Designing an antibody Fv against a TRAM domain protein

The target is a TRAM domain-containing protein from an Armatimonadota bacterium, possibly just one domain of it.

Target sequence: MSYTTLNYSKGDEIDVKIDRPGLGMDEGIAHLDDNTMVVVVGAGDRVGETVHAVITGRLQTSLGDSFMASLKP

Starting design: VH: QVQLQQSGAELVRPGTSVKVSCKASGYTSTYLIIEWIKQRPGQGLEWIGVIRSKKGKTNYNEKFRVKATLTADKSSSTAYMQLSSLTSDDSAVYFCARGSGQYWGQGTLVTVSA VL: DIVMTQAAPSVPVTPGESVSISCRSSKSQYDPELGDSVFWFLQRPGQSPQVLIYRVSIRESGVPDRFSGSGSGTAFTLRISRVEAEDVGVYYCMQISQGLQTFGSGTRLEIK

Modelled complex:
Amino acid sequence: MSYTTLNYSKGDEIDVKIDRPGLGMDEGIAHLDDNTMVVVVGAGDRVGETVHAVITGRLQTSLGDSFMASLKP
Amino acid sequence: QVQLQQSGAELVRPGTSVKVSCKASGYTSTYLIIEWIKQRPGQGLEWIGVIRSKKGKTNYNEKFRVKATLTADKSSSTAYMQLSSLTSDDSAVYFCARGSGQYWGQGTLVTVSA
Amino acid sequence: DIVMTQAAPSVPVTPGESVSISCRSSKSQYDPELGDSVFWFLQRPGQSPQVLIYRVSIRESGVPDRFSGSGSGTAFTLRISRVEAEDVGVYYCMQISQGLQTFGSGTRLEIK
């Protein structure tokens, strides 16, 4: 059912709140309204903040599908 | 154009301490997250640890937990690494980095000589 | 603690050829939620390292597409197609796990 929770494509813009740091590249971890995880490159020092980001791709792990994104200037 | 500018080379005696600085600029973030990496001459890279300025939170490679002390001054956008009880094994270039190596300082040569 | 091993300390190459550089972790650090975080860096002579690849296979902005990363579990590979003279240097892998970062031993790419 991962494809039914993924409403975004590469290039789409989102506003998300950063919940915690990720795994390098100053990643910040956020979640969309449907609880889909988004890994935002460059947002690791933005924990507790809402950021504007651009979807750059998908991230698939054994626990589910997620998105990669980067901070939009 | 994020830049990490490190302090200059140090020539120090065994048994003393040294403090290396890393000043961040061009970064619009409110807080510093700075990592430190050691490279002895002709050798590979060793991760020392990371300092996050928000709460002064650090995480260290256990090998360096006693040797290195990481601090940060948010108001000056500067991170510091202090190395204590210096020996010749501490002679190396020390880099600061951000983003797990997305950005690197130029390195600071520390030479420990009797 | 994990150990990251690059079995080849040096790899000779003729410009225009392709090469693969291997990196192996002593045990898998795959996170079921977050995946693997493996980096590849190039350190050219006299310079600071620079990131080429993060998260196993994602190229950093500005890195030519002739660099690619792959792998899973304990085995990871950097492939360089159409090697150029400017690619000479030492390549390091690095893995992030549980707040720690572990570099591989390094592989020197040399023009033969």

The site combines the loop from G22 to D26, loops around D45 and S62, and strand residues including R20, E27, M37 and M68. Binder residues are labelled VH or VL and numbered sequentially along each chain; unlabelled residues are the target's. All structures and binding effects here are predictions, not measurements. Each step is made on, and compared with, the best design so far, called the working design.

1. Q: VH Y31 rests against D45, while VL R55 forms a salt bridge with E27 and contacts M68. How would VH Y31D + VL R55N change engagement with the target? A: Predicted engagement weakens greatly, and the starting design stays. No reliable pose emerges. Placing an acid near D45 and removing E27's positive partner could both hurt.

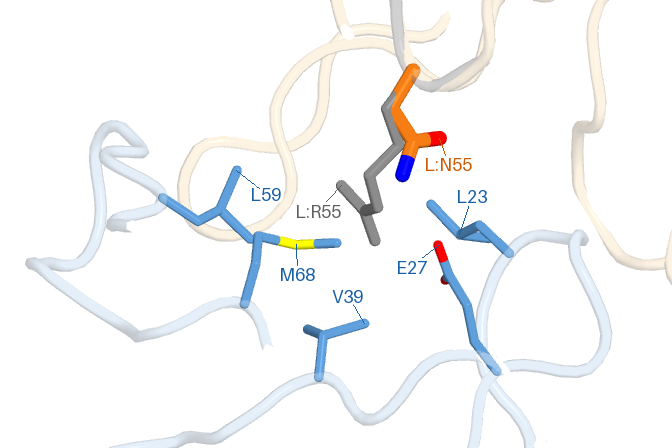
VL R55N is overlaid on the earlier pose near E27 and M68, with the old side chain gray, the new one orange and target residues blue. The close-ups each come from a single predicted structure, whose polar contacts are dashed; the description keeps to bonds found in a majority of the models.

2. Q: VL I58 lies against M68. Does VL I58F improve complementarity? A: Yes, predicted binding improves, and this becomes the working design. The ring reaches G57 as well as M68, probably covering the strand surface better. Heavy-chain contacts also rearrange: VH R52 engages M25 and G44, while VH R98 loses its salt bridge to D26.

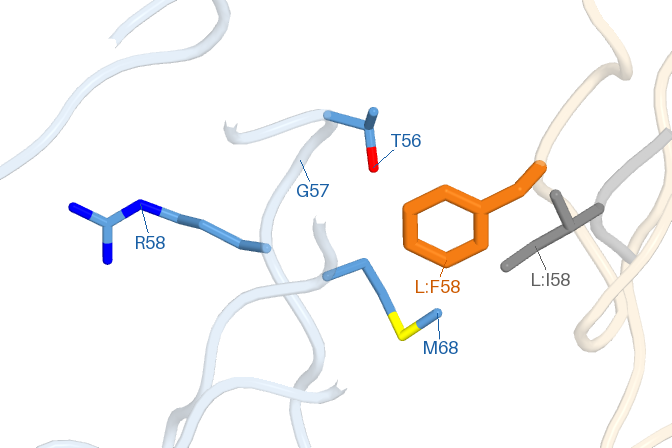
VL I58F is shown with T56, G57, R58 and M68.

3. Q: VH T58 has no steady contact, and VL L34 sits against G22, L23, I29 and M37. What does VH T58A + VL L34E do to affinity? A: It raises predicted affinity, and both replacements are kept. VH A58 stays out of contact. VL E34 preserves the packing and adds a hydrogen bond to the L23 backbone, which may outweigh the like charge of nearby E27. Elsewhere, VH Y31 bonds to E49, and VH W47 and VL I96 meet M25.

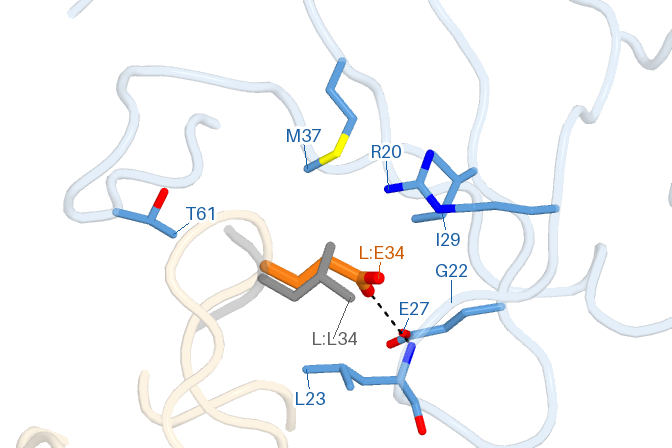
VL L34E is shown with G22, L23, E27, I29 and M37.

4. Q: VL S37 grazes L23 and G24. Is VL S37V a stronger binder, a weaker binder or no change? A: No change is predicted, and it is not adopted. Valine settles against L23 as VL R55 loses that contact, so the two effects may cancel.

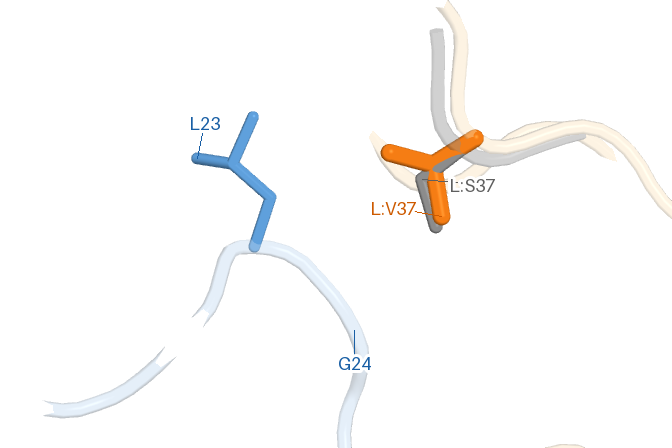
VL S37V is shown with L23 and G24.

5. Q: VL G99 and VL L100 only brush M25. Would VL G99A + VL L100M make a poorer binder? A: No, it is predicted to be about as good, and the working design stands. Both new side chains remain at the fringe of M25, apparently too peripheral to matter.

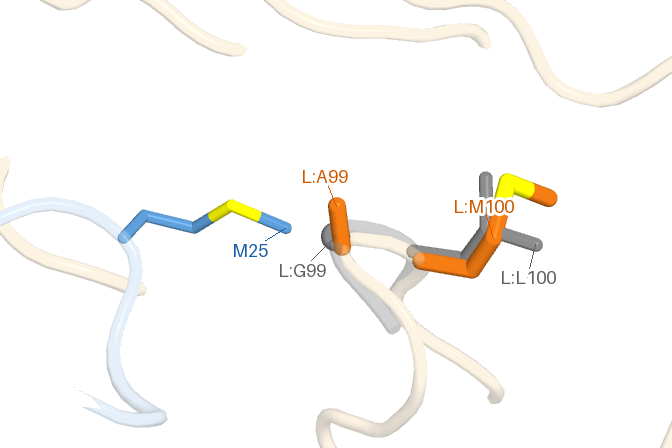
VL G99A + VL L100M is shown with M25.

6. Q: VL Y30 hydrogen-bonds to the S62 backbone, and VL I96 contacts G24 and M25. How would VL Y30H + VL I96L change engagement? A: Modelled engagement weakens, so the pair is dropped. Histidine still bonds to S62, but VL P32 loses its hold on T61 and L63. Leucine trades M25 for L23. Either loss could be responsible.

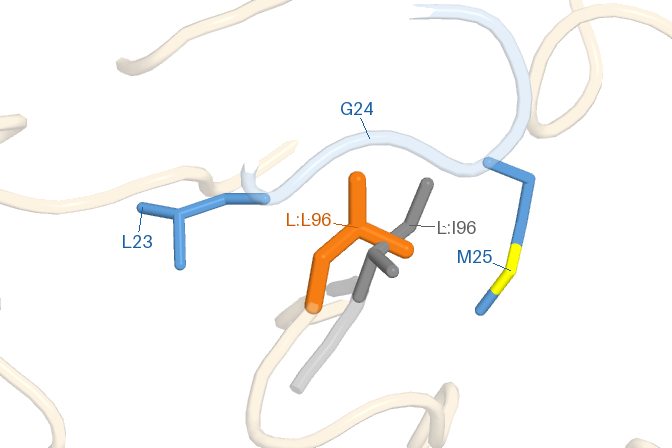
VL I96L is shown with L23, G24 and M25.

7. Q: VH Y31 lies on D45 and bonds to E49, while VL F58 covers G57 and M68. Does VH Y31W + VL F58R improve complementarity? A: No, predicted binding worsens, and neither is kept. Tryptophan retains D45 but, lacking the hydroxyl, loses E49. Arginine keeps M68 and bonds to the backbone of target R58, but gives up G57. The new bond seemingly cannot repay these losses.

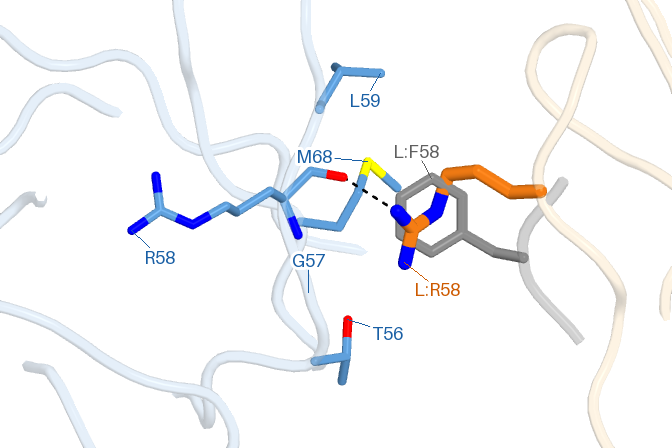
VL F58R is shown with G57, R58 and M68.

8. Q: Neither VH S53 nor VL S97 contacts the target steadily. What does VH S53A + VL S97A do to affinity? A: Predicted affinity rises, and both join the working design. Neither alanine makes steady contact, but VH Y27 and VH S29 now reach P73, and the VH S29 backbone bonds to R46. The benefit is probably indirect, perhaps through loop shape.

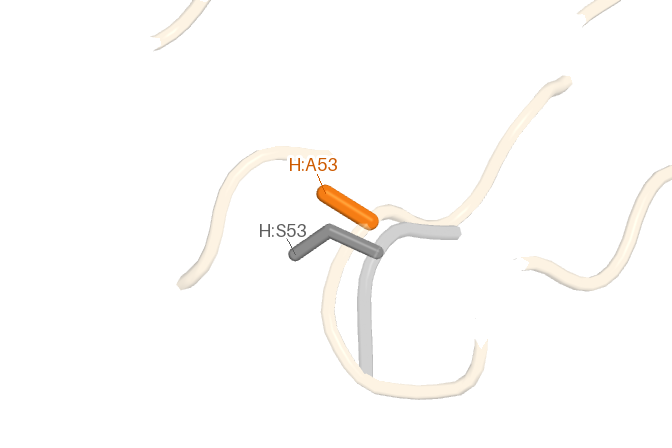
VH S53A is shown with no target residue close enough to draw.

9. Q: VH V50 skims M25, while VL E34 contacts G22, L23, I29 and M37 and bonds to the L23 backbone. Is VH V50S + VL E34L stronger, weaker or no change? A: It is predicted to bind more weakly and is discarded. Serine contacts M25, and leucine keeps the packing but cannot make the hydrogen bond. The P73 and R46 contacts gained in step 8 also vanish. Together with step 3, this suggests glutamate suits the position, though neither step isolates it.

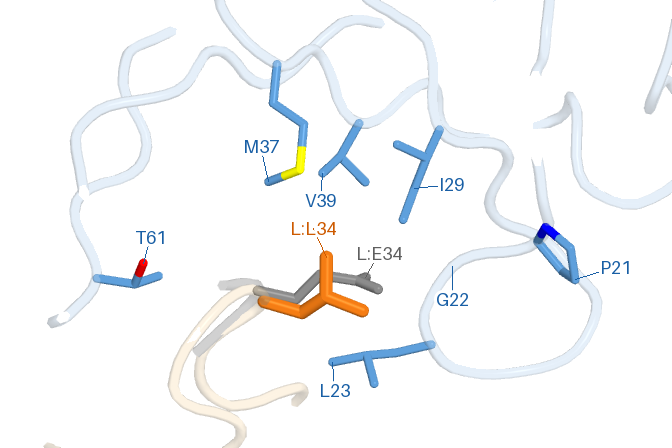
VL E34L is shown with G22, L23, I29 and M37.

10. Q: VL Q29 has no steady contact, and VL D31 just reaches L23. Would VL Q29M + VL D31H make a poorer binder? A: No, predicted binding is about the same, and neither is adopted. Methionine makes no steady contact, and histidine's new packing against L23 seems to add little.

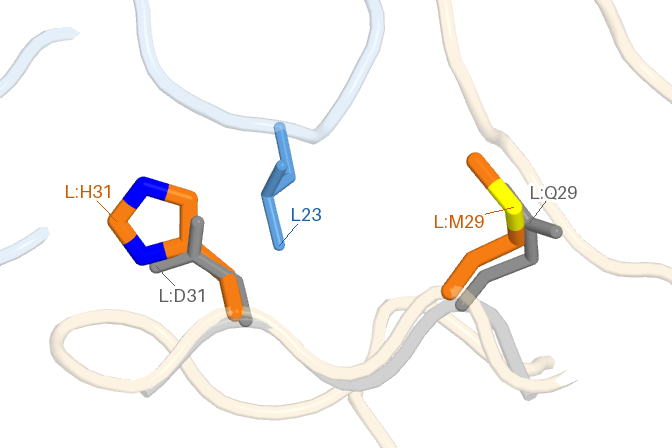
VL Q29M + VL D31H is shown with L23.

11. Q: VH R52 bonds to the M25 backbone and forms a salt bridge with D45. How would VH R52G change engagement? A: Predicted engagement weakens sharply, so arginine stays. The pose shifts, glycine merely grazes N7, and the VH Y27 and VH S29 contacts with P73 disappear. Arginine's long, positive side chain probably anchors the binder by linking two target loops.

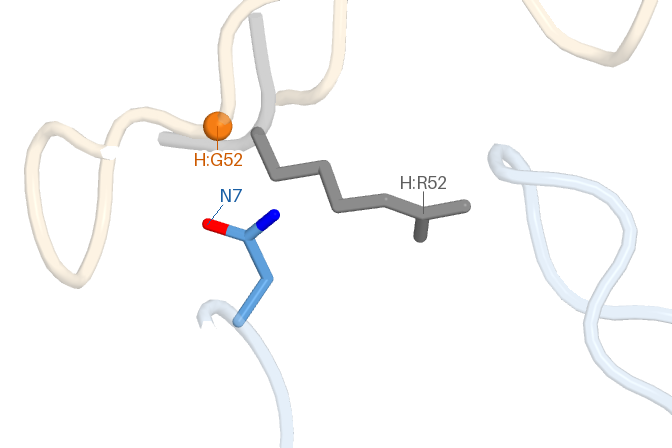
VH R52G is shown near N7, with the old binder laid onto the new pose.

12. Q: VH G56 has no steady contact, and VL L100 brushes M25. Does VH G56D + VL L100T improve complementarity? A: No, predicted binding is essentially unchanged, and the working design stands. Aspartate stays out of contact and threonine remains marginal. A new contact between VH E35 and M25 brings no evident benefit.

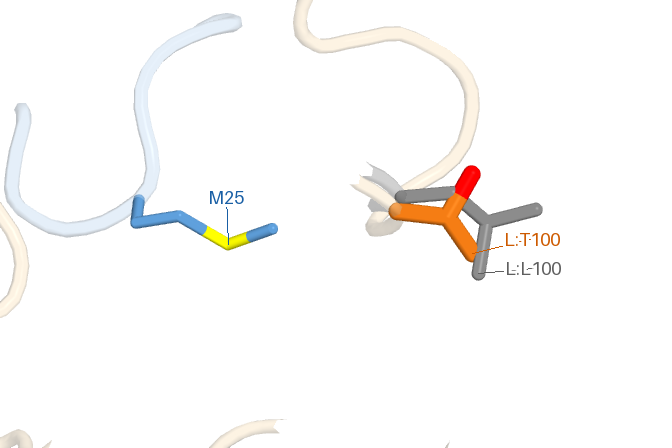
VL L100T is shown with M25.

13. Q: VL V38 makes no steady contact, and VL L100 lies at the edge of M25. What does VL V38F + VL L100T do to affinity? A: Predicted affinity holds steady, and the pair is left out. Neither new side chain engages the target firmly. VH Y27 loses P73 and VL R55 loses L23, suggesting these particular contacts are dispensable.

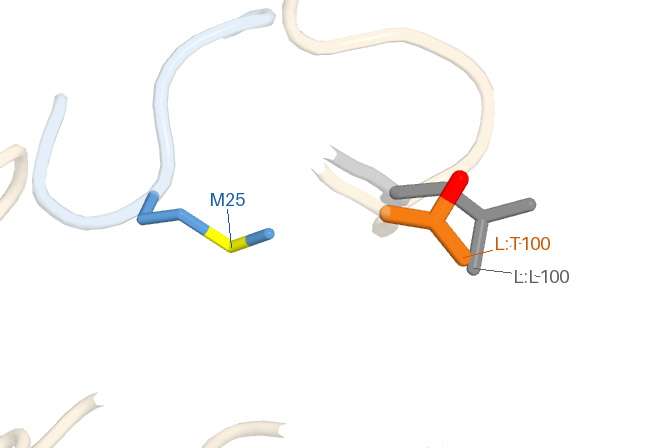
VL L100T is shown beside M25.

14. Q: VH R52 holds the M25 backbone and D45, while VL R55 pairs with E27 and lies across L23, V39 and M68. Is VH R52M + VL R55L stronger, weaker or no change? A: It is predicted to be much weaker and is dropped. The model finds no dependable pose. Nonpolar side chains cannot replace either salt bridge, a likely cause. Losing VH R52 alone is damaging in step 11, so the share due to VL R55 is uncertain.

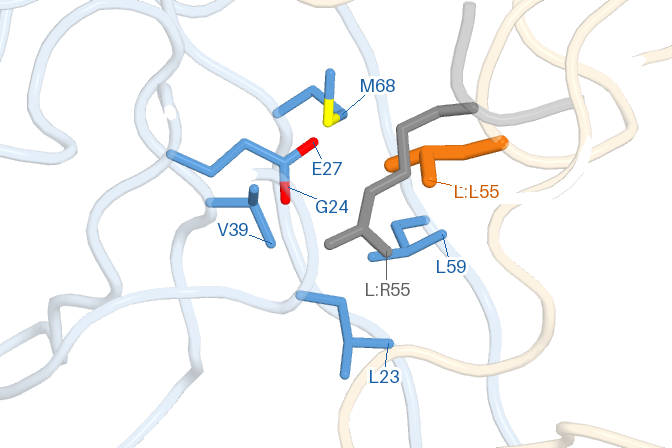
VL R55L is shown with L23, E27, V39 and M68.

15. Q: VH G99 grazes M25 and D26, and VL F58 covers G57 and M68. Would VH G99S + VL F58I make a poorer binder? A: Yes, a poorer one is predicted, and neither is kept. Serine only skims D26 and V41, and VL I96 loses M25. Isoleucine keeps M68 but not G57, reversing the gain of step 2, which probably explains at least part of the decline.

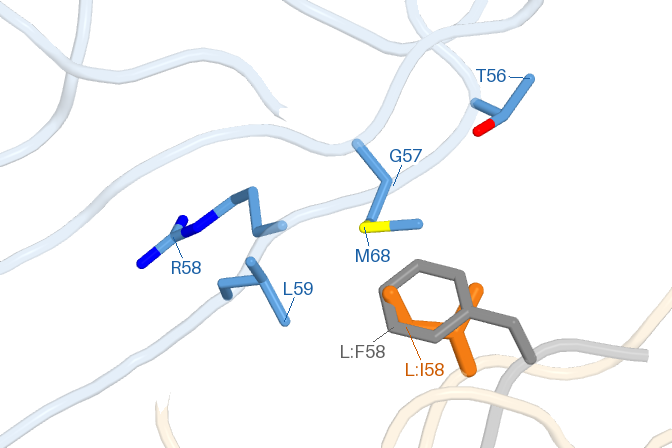
VL F58I is shown with G57 and M68.

16. Q: VL L100 has only a glancing contact with M25. How would VL L100T alone change engagement? A: Predicted engagement is about unchanged, and leucine stays. Threonine is equally marginal, so this position appears tolerant, consistent with steps 5, 12 and 13.

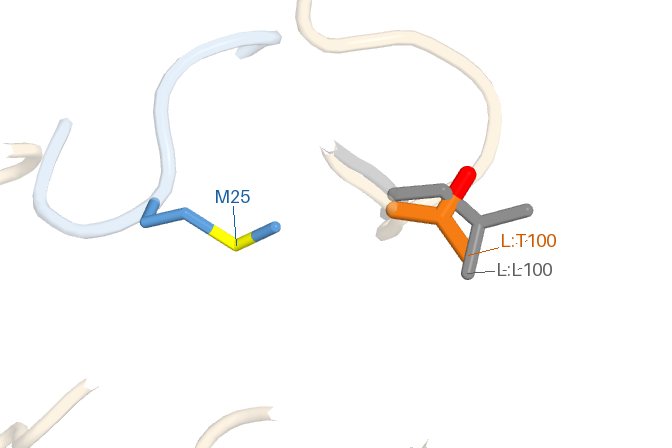
VL L100T is shown next to M25.

17. Q: VL F58 rests on G57 and M68. Does VL F58W improve complementarity? A: No, predicted binding worsens, so phenylalanine stays. Tryptophan keeps both contacts and adds T56 and R58, while VL E34 gains a salt bridge to R20. These contacts do not explain the decline, though the larger ring may fit less comfortably.

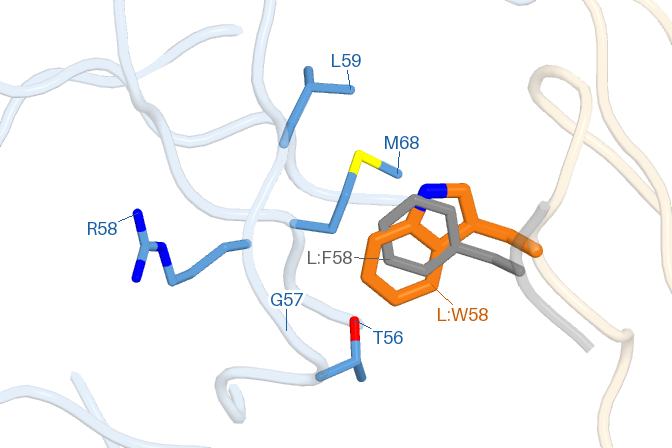
VL F58W is shown with T56, G57, R58 and M68.

The best design is the one from step 8, carrying VH S53A + VH T58A + VL L34E + VL I58F + VL S97A. It is predicted to bind far better than the start, with a confidently modelled interface.

Final design: VH: QVQLQQSGAELVRPGTSVKVSCKASGYTSTYLIIEWIKQRPGQGLEWIGVIRAKKGKANYNEKFRVKATLTADKSSSTAYMQLSSLTSDDSAVYFCARGSGQYWGQGTLVTVSA VL: DIVMTQAAPSVPVTPGESVSISCRSSKSQYDPEEGDSVFWFLQRPGQSPQVLIYRVSFRESGVPDRFSGSGSGTAFTLRISRVEAEDVGVYYCMQIAQGLQTFGSGTRLEIK

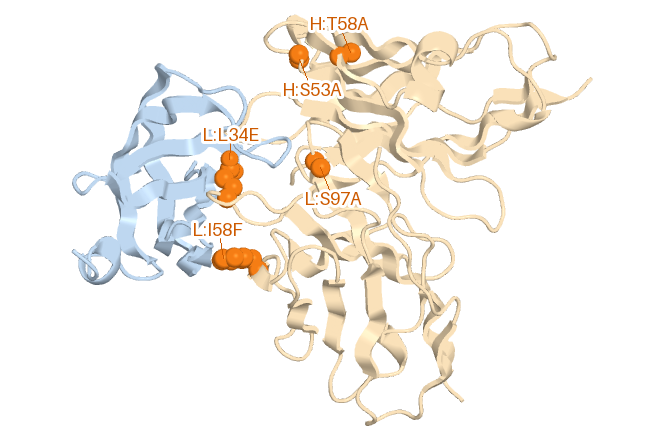
The final complex has the target in pale blue, the binder in pale orange and the changed side chains as orange spheres.

The predictions favor positive side chains facing this target's acids: arginine at VH 52 for D45 and the M25 backbone and, less certainly, at VL 55 for E27. They favor phenylalanine at VL 58, over G57 and M68, ahead of either isoleucine or tryptophan.

Paired replacements suggest further preferences: glutamate at VL 34 to pack and bond to the L23 backbone, tyrosine at VH 31 for D45 and E49, tyrosine at VL 30 for S62, and isoleucine at VL 96 for M25. Alanines at VH 53 and VL 97 together appear to help indirectly.

The changes tried at VL 37 and VL 100 offer no predicted gain. The predictions argue against removing the arginines, and against assuming that a larger side chain with more contacts will bind better.